The surface this antibody Fv covers on its target, an oxt-like xylosyltransferase from Mytilus, is mostly loops, with a few strand residues alongside. It mixes aromatic side chains with charged groups and accessible backbone. All complexes and binding effects described here are computational predictions, not measurements.

Target sequence: MNPDVSPTAAVSCLIKTCQNGNCVNDSCQCTPNYAGDYCQKAYSLSGCYWNDLPVELIIPLITPQICVDACIKGSYEYAGLRIGYRCKCGTNISDPFQAAMSACDVDCNGDSAYKCGGAQAMSIYHIV

Starting Fv: VH: EVQLVESGGGLVQPGGSLRLSCAASGFTFSSSLMVWVRQAPGKGLEWVAFITPEGGDGYYADTMKGRFTISRDNSKNTLYLQMNSLRAEDTAVYYCTRHPTTPNNHPVWGQGTLVTVSS VL: DIQMTQSPSSLSASVGDRVTITCSASSSIKYLYWYQQKPGKSPKPWIYRASSLYSGVPSRFSGSGSGTDFTLTISSLQPEDFATYYCQHKGDDGITFGQGTKVEIK

Backbone model:
Amino acid sequence: MNPDVSPTAAVSCLIKTCQNGNCVNDSCQCTPNYAGDYCQKAYSLSGCYWNDLPVELIIPLITPQICVDACIKGSYEYAGLRIGYRCKCGTNISDPFQAAMSACDVDCNGDSAYKCGGAQAMSIYHIV
Amino acid sequence: EVQLVESGGGLVQPGGSLRLSCAASGFTFSSSLMVWVRQAPGKGLEWVAFITPEGGDGYYADTMKGRFTISRDNSKNTLYLQMNSLRAEDTAVYYCTRHPTTPNNHPVWGQGTLVTVSS
Amino acid sequence: DIQMTQSPSSLSASVGDRVTITCSASSSIKYLYWYQQKPGKSPKPWIYRASSLYSGVPSRFSGSGSGTDFTLTISSLQPEDFATYYCQHKGDDGITFGQGTKVEIK
Repeated sequence: MNPDVSPTAAVSCLIKTCQNGNCVNDSCQCTPNYAGDYCQKAYSLSGCYWNDLPVELIIPLITPQICVDACIKGSYEYAGLRIGYRCKCGTNISDPFQAAMSACDVDCNGDSAYKCGGAQAMSIYHIV
Repeated sequence: EVQLVESGGGLVQPGGSLRLSCAASGFTFSSSLMVWVRQAPGKGLEWVAFITPEGGDGYYADTMKGRFTISRDNSKNTLYLQMNSLRAEDTAVYYCTRHPTTPNNHPVWGQGTLVTVSS
Repeated sequence: DIQMTQSPSSLSASVGDRVTITCSASSSIKYLYWYQQKPGKSPKPWIYRASSLYSGVPSRFSGSGSGTDFTLTISSLQPEDFATYYCQHKGDDGITFGQGTKVEIK
């Protein structure tokens, strides 16, 4: 094998099997509420919380699925969104302090069909 | 060492005002949700208000709305409670507490400051 | 508004006894907490998410329940366990405490 060929980050769709999605251009396009390199992880909204999560990622044009996918790569079980663009990851929600869903009223910068937390509260997703 | 120290309590006449302070040390105050809880003598615990790390408007128990204002100064690591139009039933020990923000953090409570509302 | 009702309001027990305290919510709640408070002291965090012990809480303590009915159990009461115990709910209506259960030496 030629060592000068850069390793590909993607496995060809000819051999790649996506669990909950379709392979397009050598990457899995996951159905809603699934994420990961093979769409192997389900996720669901746990709710709106006053809690924070410890690991912040700055991702332009964020959506809940994009944030969840990034947290899966870091081996986190929770993904949270705030202020329409902030993505945070964590391993649990210690001492949950749930807010009314109306406190998570800011549209996601990447897709206005979804809410990405609020000014002070976080939309938190659980990754299964 | 994580510490919360309340001050500003004392004796006040009905209709009067007091401002309570809570000095915080040993943790990142600006990242912490902060809470006031009170306890009347011989009675149970009663939530007063909380404020998020970003500040802005506080969130209050219904019985406190309109009379009490929670605020914070992150540059001074200090939480405040402005109490106006005080009544005898506001007599209590007032506790400052930090809500945990990450796994492995405990809620932290101060020692309390006594407010007595009496003629 | 969710109301939290503890039972009993007080109890007397001997060292070594099994003690059970209940907390009932007026409607279903997701997360319940317990605090221990001794006279003249501030409350101490005790149990979170109904059943998880905070660090430093003795293993003789346990919590259980979901929905509207929750319990705190001490498997073998020790002298340092005589205190008042409060349940707490945190949610979209704010923070609510039960009225407390005082555990006294018999």

Numbering is sequential along each chain. Binder residues carry the label VH or VL, and all others belong to the target. Each variant is compared with its parent, the best design up to that point.

## VL Y54H

VL Y54, in CDR-L2, hydrogen-bonds to target D95. Seemingly, the Y54H variant's predicted affinity is about the same as the parent's, and the parent stays. Histidine makes no steady target contact, which suggests that this hydrogen bond is dispensable here.

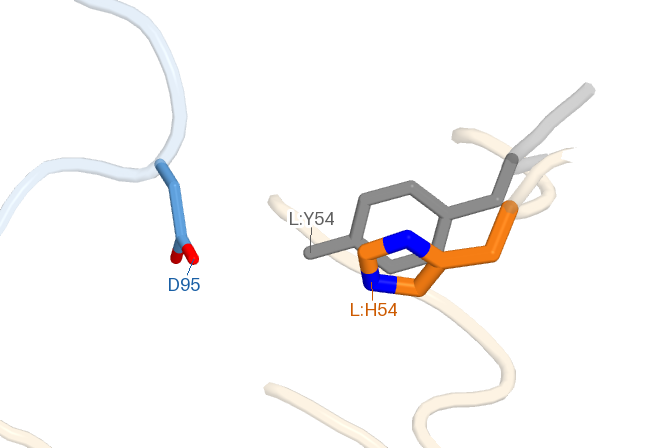
VL Y54H near target D95, with the old side chain gray, the new one orange and the target blue. These views use one predicted model apiece and draw its polar contacts as dashes; a bond that most other predictions lack is treated as absent in the text.

## VH T101I

VH T101, in CDR-H3, only grazes target D52. In the modelled complex, T101I enhances affinity and becomes the parent. Isoleucine packs against W50 and N51, and its backbone hydrogen-bonds to that of D52, although VH H99 loses its contacts with D95. The larger, nonpolar side chain probably fills underused space and settles the loop against the target.

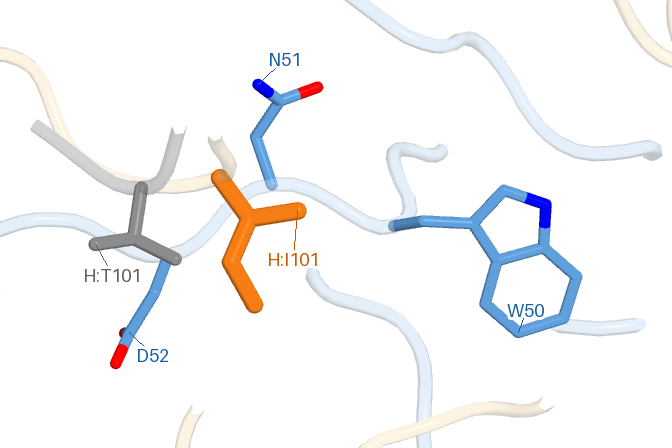
VH T101I with target W50, N51 and D52.

## VH T52I

VH T52, in CDR-H2, packs against target W50 and Q120 and hydrogen-bonds to Q120. T52I leaves predicted binding essentially as it is, and is not kept. Isoleucine preserves the packing but has no hydroxyl for the bond, while VH F50 loses contact with W50 and VL D92 with A100. Extra nonpolar bulk may just offset these losses.

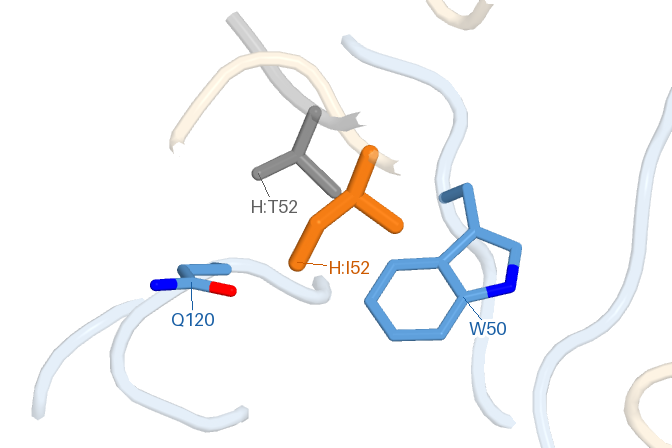
VH T52I with target W50 and Q120.

## VH P100R/I101M with VL Y31S

VH P100 rests on target D95, and VH I101 meets W50, N51 and D52. VL Y31, in CDR-L1, hydrogen-bonds to Y49 and packs against P96. The variant is predicted to engage the target far less strongly than the parent and is dropped. No reliable binding arrangement emerges, so the loss cannot be traced to particular contacts or to one mutation.

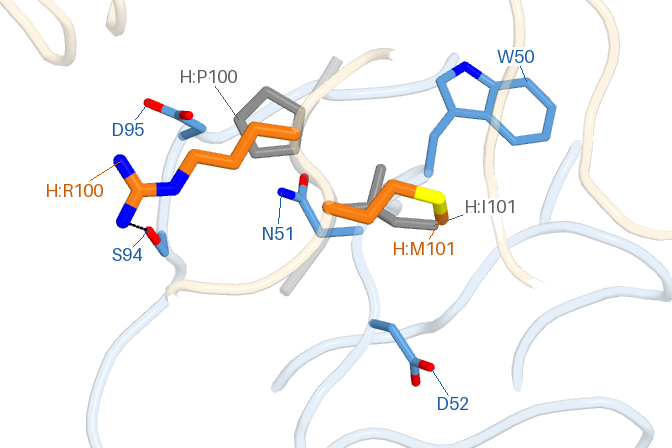
VH P100R/I101M with target W50, N51, D52, S94 and D95.

## VH L33H/E54N with VL K30T

VH L33 lies against target W50 and F97, VH E54 forms a salt bridge with R82, and VL K30 hydrogen-bonds to the S46 backbone. Computed affinity falls far below that of the parent, which stays. The variant's position on the target is too uncertain to read contacts from. A polar histidine may suit the aromatic patch poorly, but its effect is not isolated.

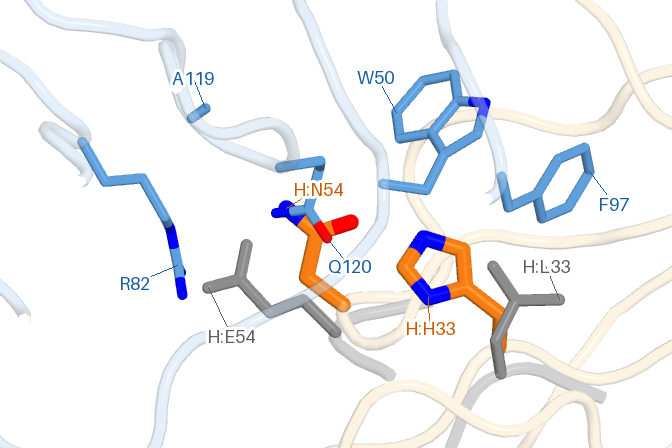
VH L33H/E54N with target W50, R82, F97, A119 and Q120.

## VL Y31W

VL Y31 hydrogen-bonds to target Y49 and packs against P96. In the predicted complex, Y31W is roughly affinity-neutral and is not adopted. Tryptophan keeps the P96 contact without the hydrogen bond. Aromatic faces stack well on proline, and the broader ring may compensate for the missing hydroxyl.

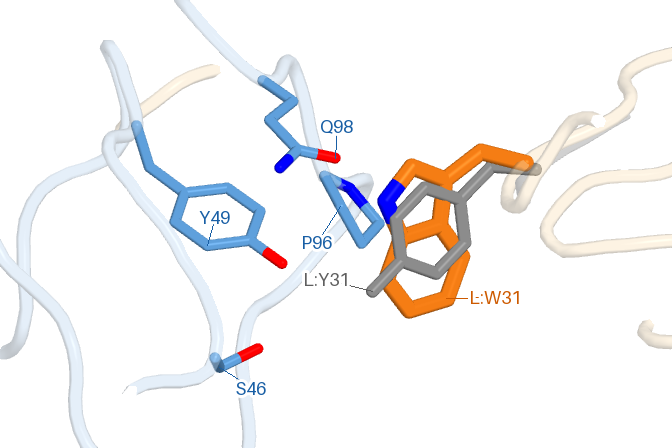
VL Y31W with target S46, Y49, P96 and Q98.

## VH E54W

VH E54, in CDR-H2, pairs with the positive charge of target R82. E54W strengthens predicted binding and is carried forward. The salt bridge gives way to packing against D52, R82 and Q120. An exposed ion pair often yields little because water competes for both charges, whereas an indole can cover several polar side chains and lie favorably against arginine, a plausible source of the gain.

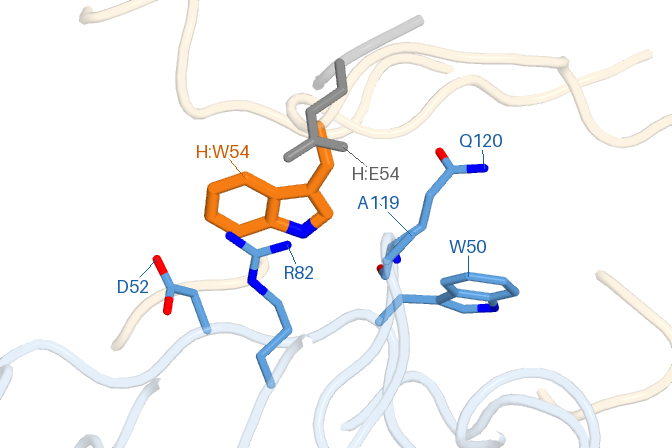
VH E54W with target W50, D52, R82, A119 and Q120.

## VL Y33K

VL Y33, in CDR-L1, packs against target D95 and hydrogen-bonds to it and to the P96 backbone. The Y33K variant is expected to bind about as strongly as the parent and is set aside. Lysine packs against D95 and forms a salt bridge with it, while VH H99 regains its D95 contacts. These gains apparently balance the lost tyrosine bonds.

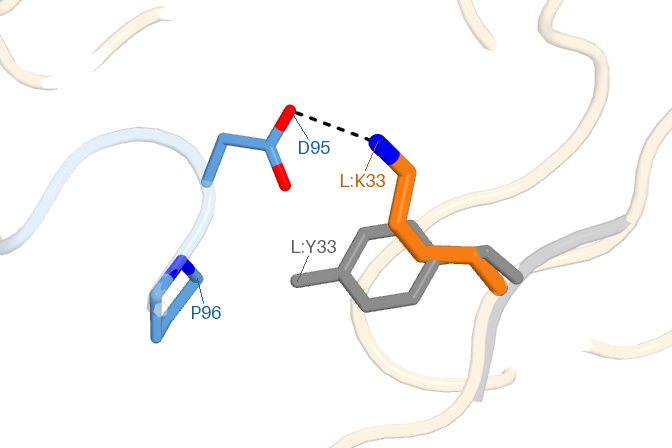
VL Y33K with target D95 and P96.

## VL K90P/G91Q/G94R

In CDR-L3, VL K90 forms a salt bridge with target D95 and packs against F97. VL G91 brushes F97 and Q98, and VL G94 brushes F97. The variant's predicted affinity is higher, making it the new parent.

Proline retains the F97 packing without the salt bridge, and the glutamine and arginine remain marginal contacts. Elsewhere, VL D92 gains backbone-mediated hydrogen bonds with W50 and A100, and VH H99 bonds to the D95 backbone, while VL Y33 loses its bond to D95. Adding proline and removing glycines may stiffen the loop in a useful shape, though no single mutation can be credited.

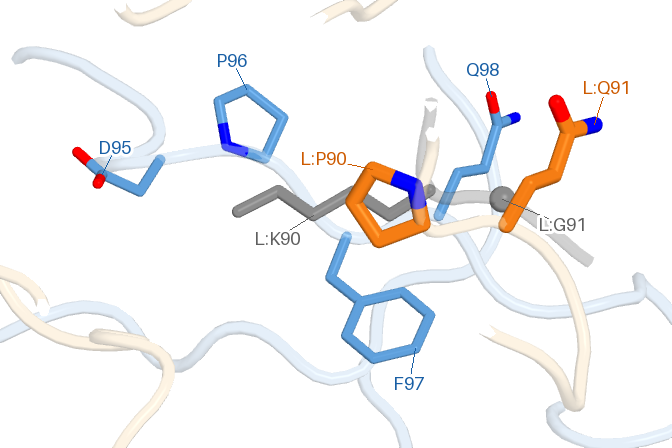
VL K90P/G91Q with target D95, P96, F97 and Q98.

## VH P100I

VH P100, in CDR-H3, packs against target D95. In the modelled complex, P100I reduces affinity and is discarded. Isoleucine touches both S94 and D95, so the contacts alone do not explain the loss. Proline's constraint on the loop backbone may matter more than added surface.

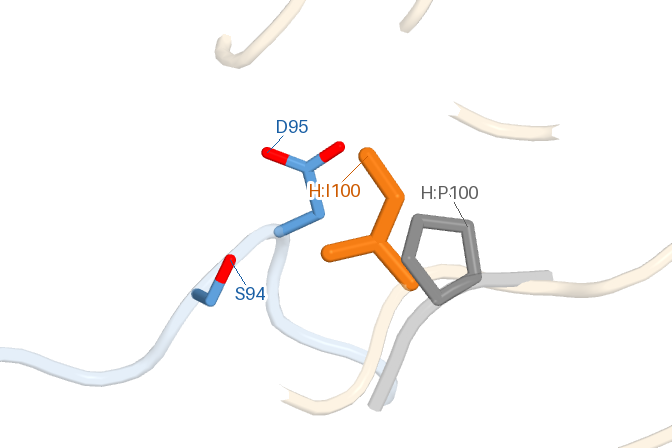
VH P100I with target S94 and D95.

## VH S31K/H99F with VL Y54E

VH S31 has no steady target contact. VH H99 hydrogen-bonds to the target D95 backbone and packs against F97, while VL Y54 bonds to and packs against D95. Together the mutations weaken predicted binding, and the parent stands.

Lysine makes no lasting contact either. Phenylalanine packs against D95 and F97 but cannot supply the hydrogen bond, and glutamate puts a negative charge near D95. VL Y31 also loses its packing on Y49. Charge repulsion and the missing bonds are plausible causes, but their shares are unknown.

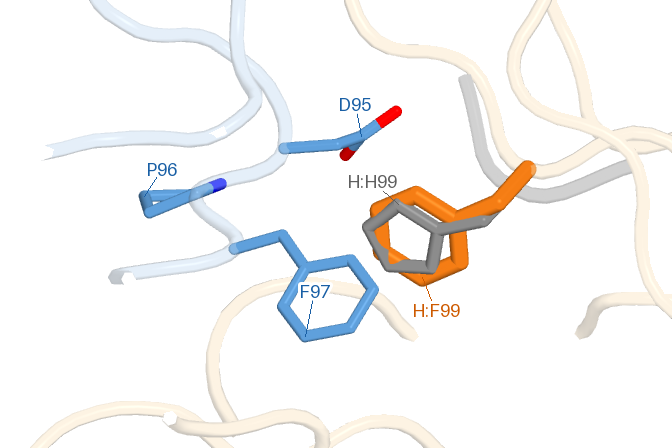
VH H99F with target D95, P96 and F97.

## VL Q91R

VL Q91 makes only glancing contact with target F97 and Q98. The Q91R variant is predicted to engage the target about as strongly as the parent and is not retained. Arginine packs against Q98, while VL Y31 loses its packing on Y49, apparently an even exchange.

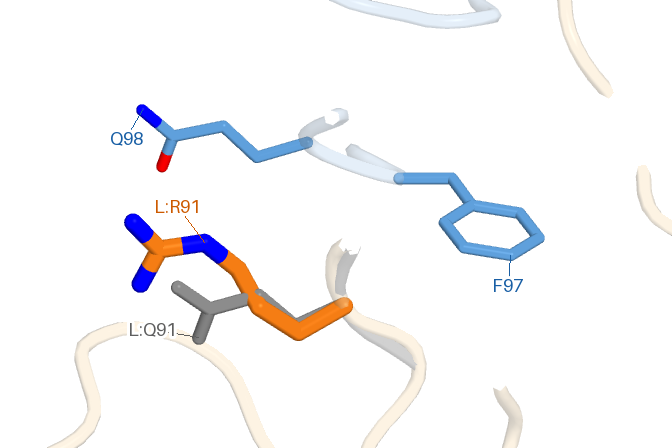
VL Q91R with target F97 and Q98.

## VL Y31L

VL Y31 now packs against target Y49 as well as P96, and still hydrogen-bonds to Y49. Computed affinity is lower with Y31L, so tyrosine stays. Leucine reaches only P96. New contacts appear at Q120, N51 and S94, but VH H99 and VL Y33 lose their bonds to the D95 and P96 backbone, and VH P103 leaves P54. Since tryptophan is tolerated in an earlier parent without the Y49 bond, an aromatic face probably matters more than the hydroxyl.

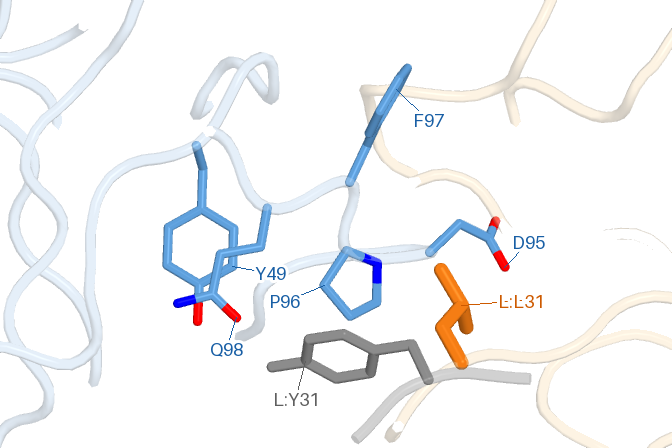
VL Y31L with target Y49, D95, P96, F97 and Q98.

## VL I95R

VL I95, in CDR-L3, packs against target F97. In the predicted complex, I95R sharply reduces affinity and is rejected. Arginine still touches F97, VL D92 trades its hydrogen bond with W50 for packing, and VH G55 gains a bond to Q120. These modest shifts hardly explain so large a loss; the cost may lie in burying a charge in a nonpolar site.

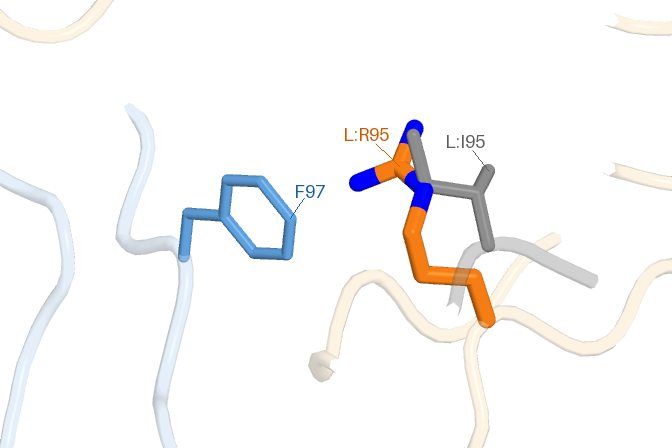
VL I95R with target F97.

## VH P100Y with VL Y54G/D92G

VH P100 and VL Y54 pack against target D95, to which the tyrosine also hydrogen-bonds. VL D92 bonds through its backbone to W50 and Q98, and both packs against A100 and bonds to its backbone. The combination greatly weakens predicted binding and is not kept.

The new VH Y100 still touches D95, but VL G54 loses steady contact, and VL G92 keeps only its backbone bonds. VL Y31 loses its Y49 packing and VL R49 its bond to the I93 backbone. Lost side chains and looser loops may both contribute.

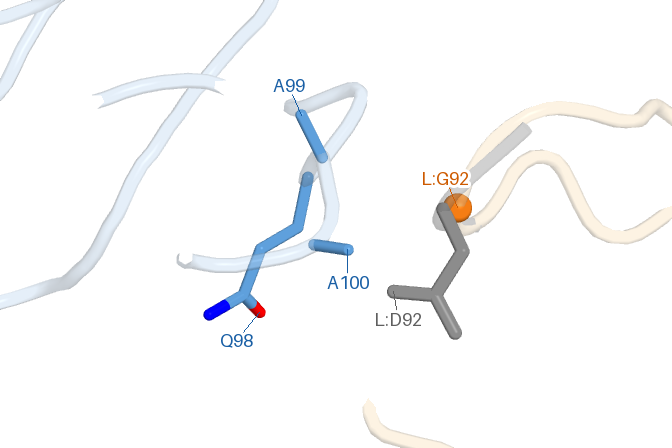
VL D92G with target Q98, A99 and A100.

## The resulting design

The best design combines VH E54W/T101I with VL K90P/G91Q/G94R. Its interface is modelled with confidence, and its predicted binding is far better than that of the starting Fv.

Final Fv: VH: EVQLVESGGGLVQPGGSLRLSCAASGFTFSSSLMVWVRQAPGKGLEWVAFITPWGGDGYYADTMKGRFTISRDNSKNTLYLQMNSLRAEDTAVYYCTRHPITPNNHPVWGQGTLVTVSS VL: DIQMTQSPSSLSASVGDRVTITCSASSSIKYLYWYQQKPGKSPKPWIYRASSLYSGVPSRFSGSGSGTDFTLTISSLQPEDFATYYCQHPQDDRITFGQGTKVEIK

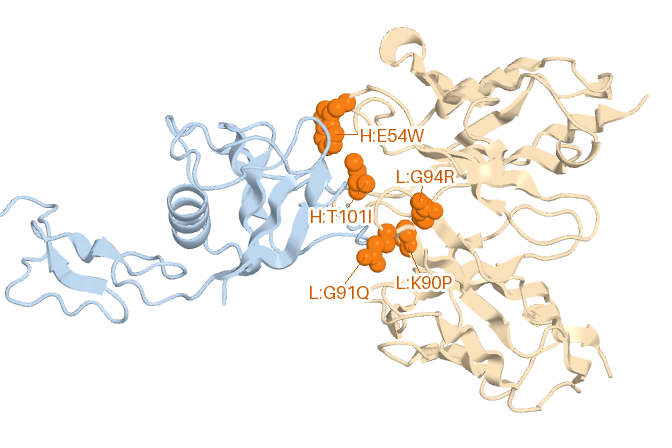
The final complex, with the target pale blue, the binder pale orange and side chains that differ from the start as orange spheres.

## What the target asks of a binder

The predictions favor nonpolar or aromatic cover for target W50 and F97, supplied by VH L33, VH F50, VH Y59, VL P90 and VL I95. They also favor an aromatic ring at VL 31 against P96, isoleucine at VH 101 beside N51 and D52, and tryptophan over glutamate at VH 54 near R82. Proline is preferred at VH 100. VH H99 and VL D92 provide hydrogen bonds to the target backbone, though neither is tested alone.

VH 52 and VL 33, 54 and 91 each tolerate a substitution without predicted gain. The changes to avoid are arginine at VL 95, leucine at VL 31, replacement of VH P100 and, less certainly, a negative charge beside target D95. Overall, the models favor close packing and well-placed backbone hydrogen bonds over salt bridges.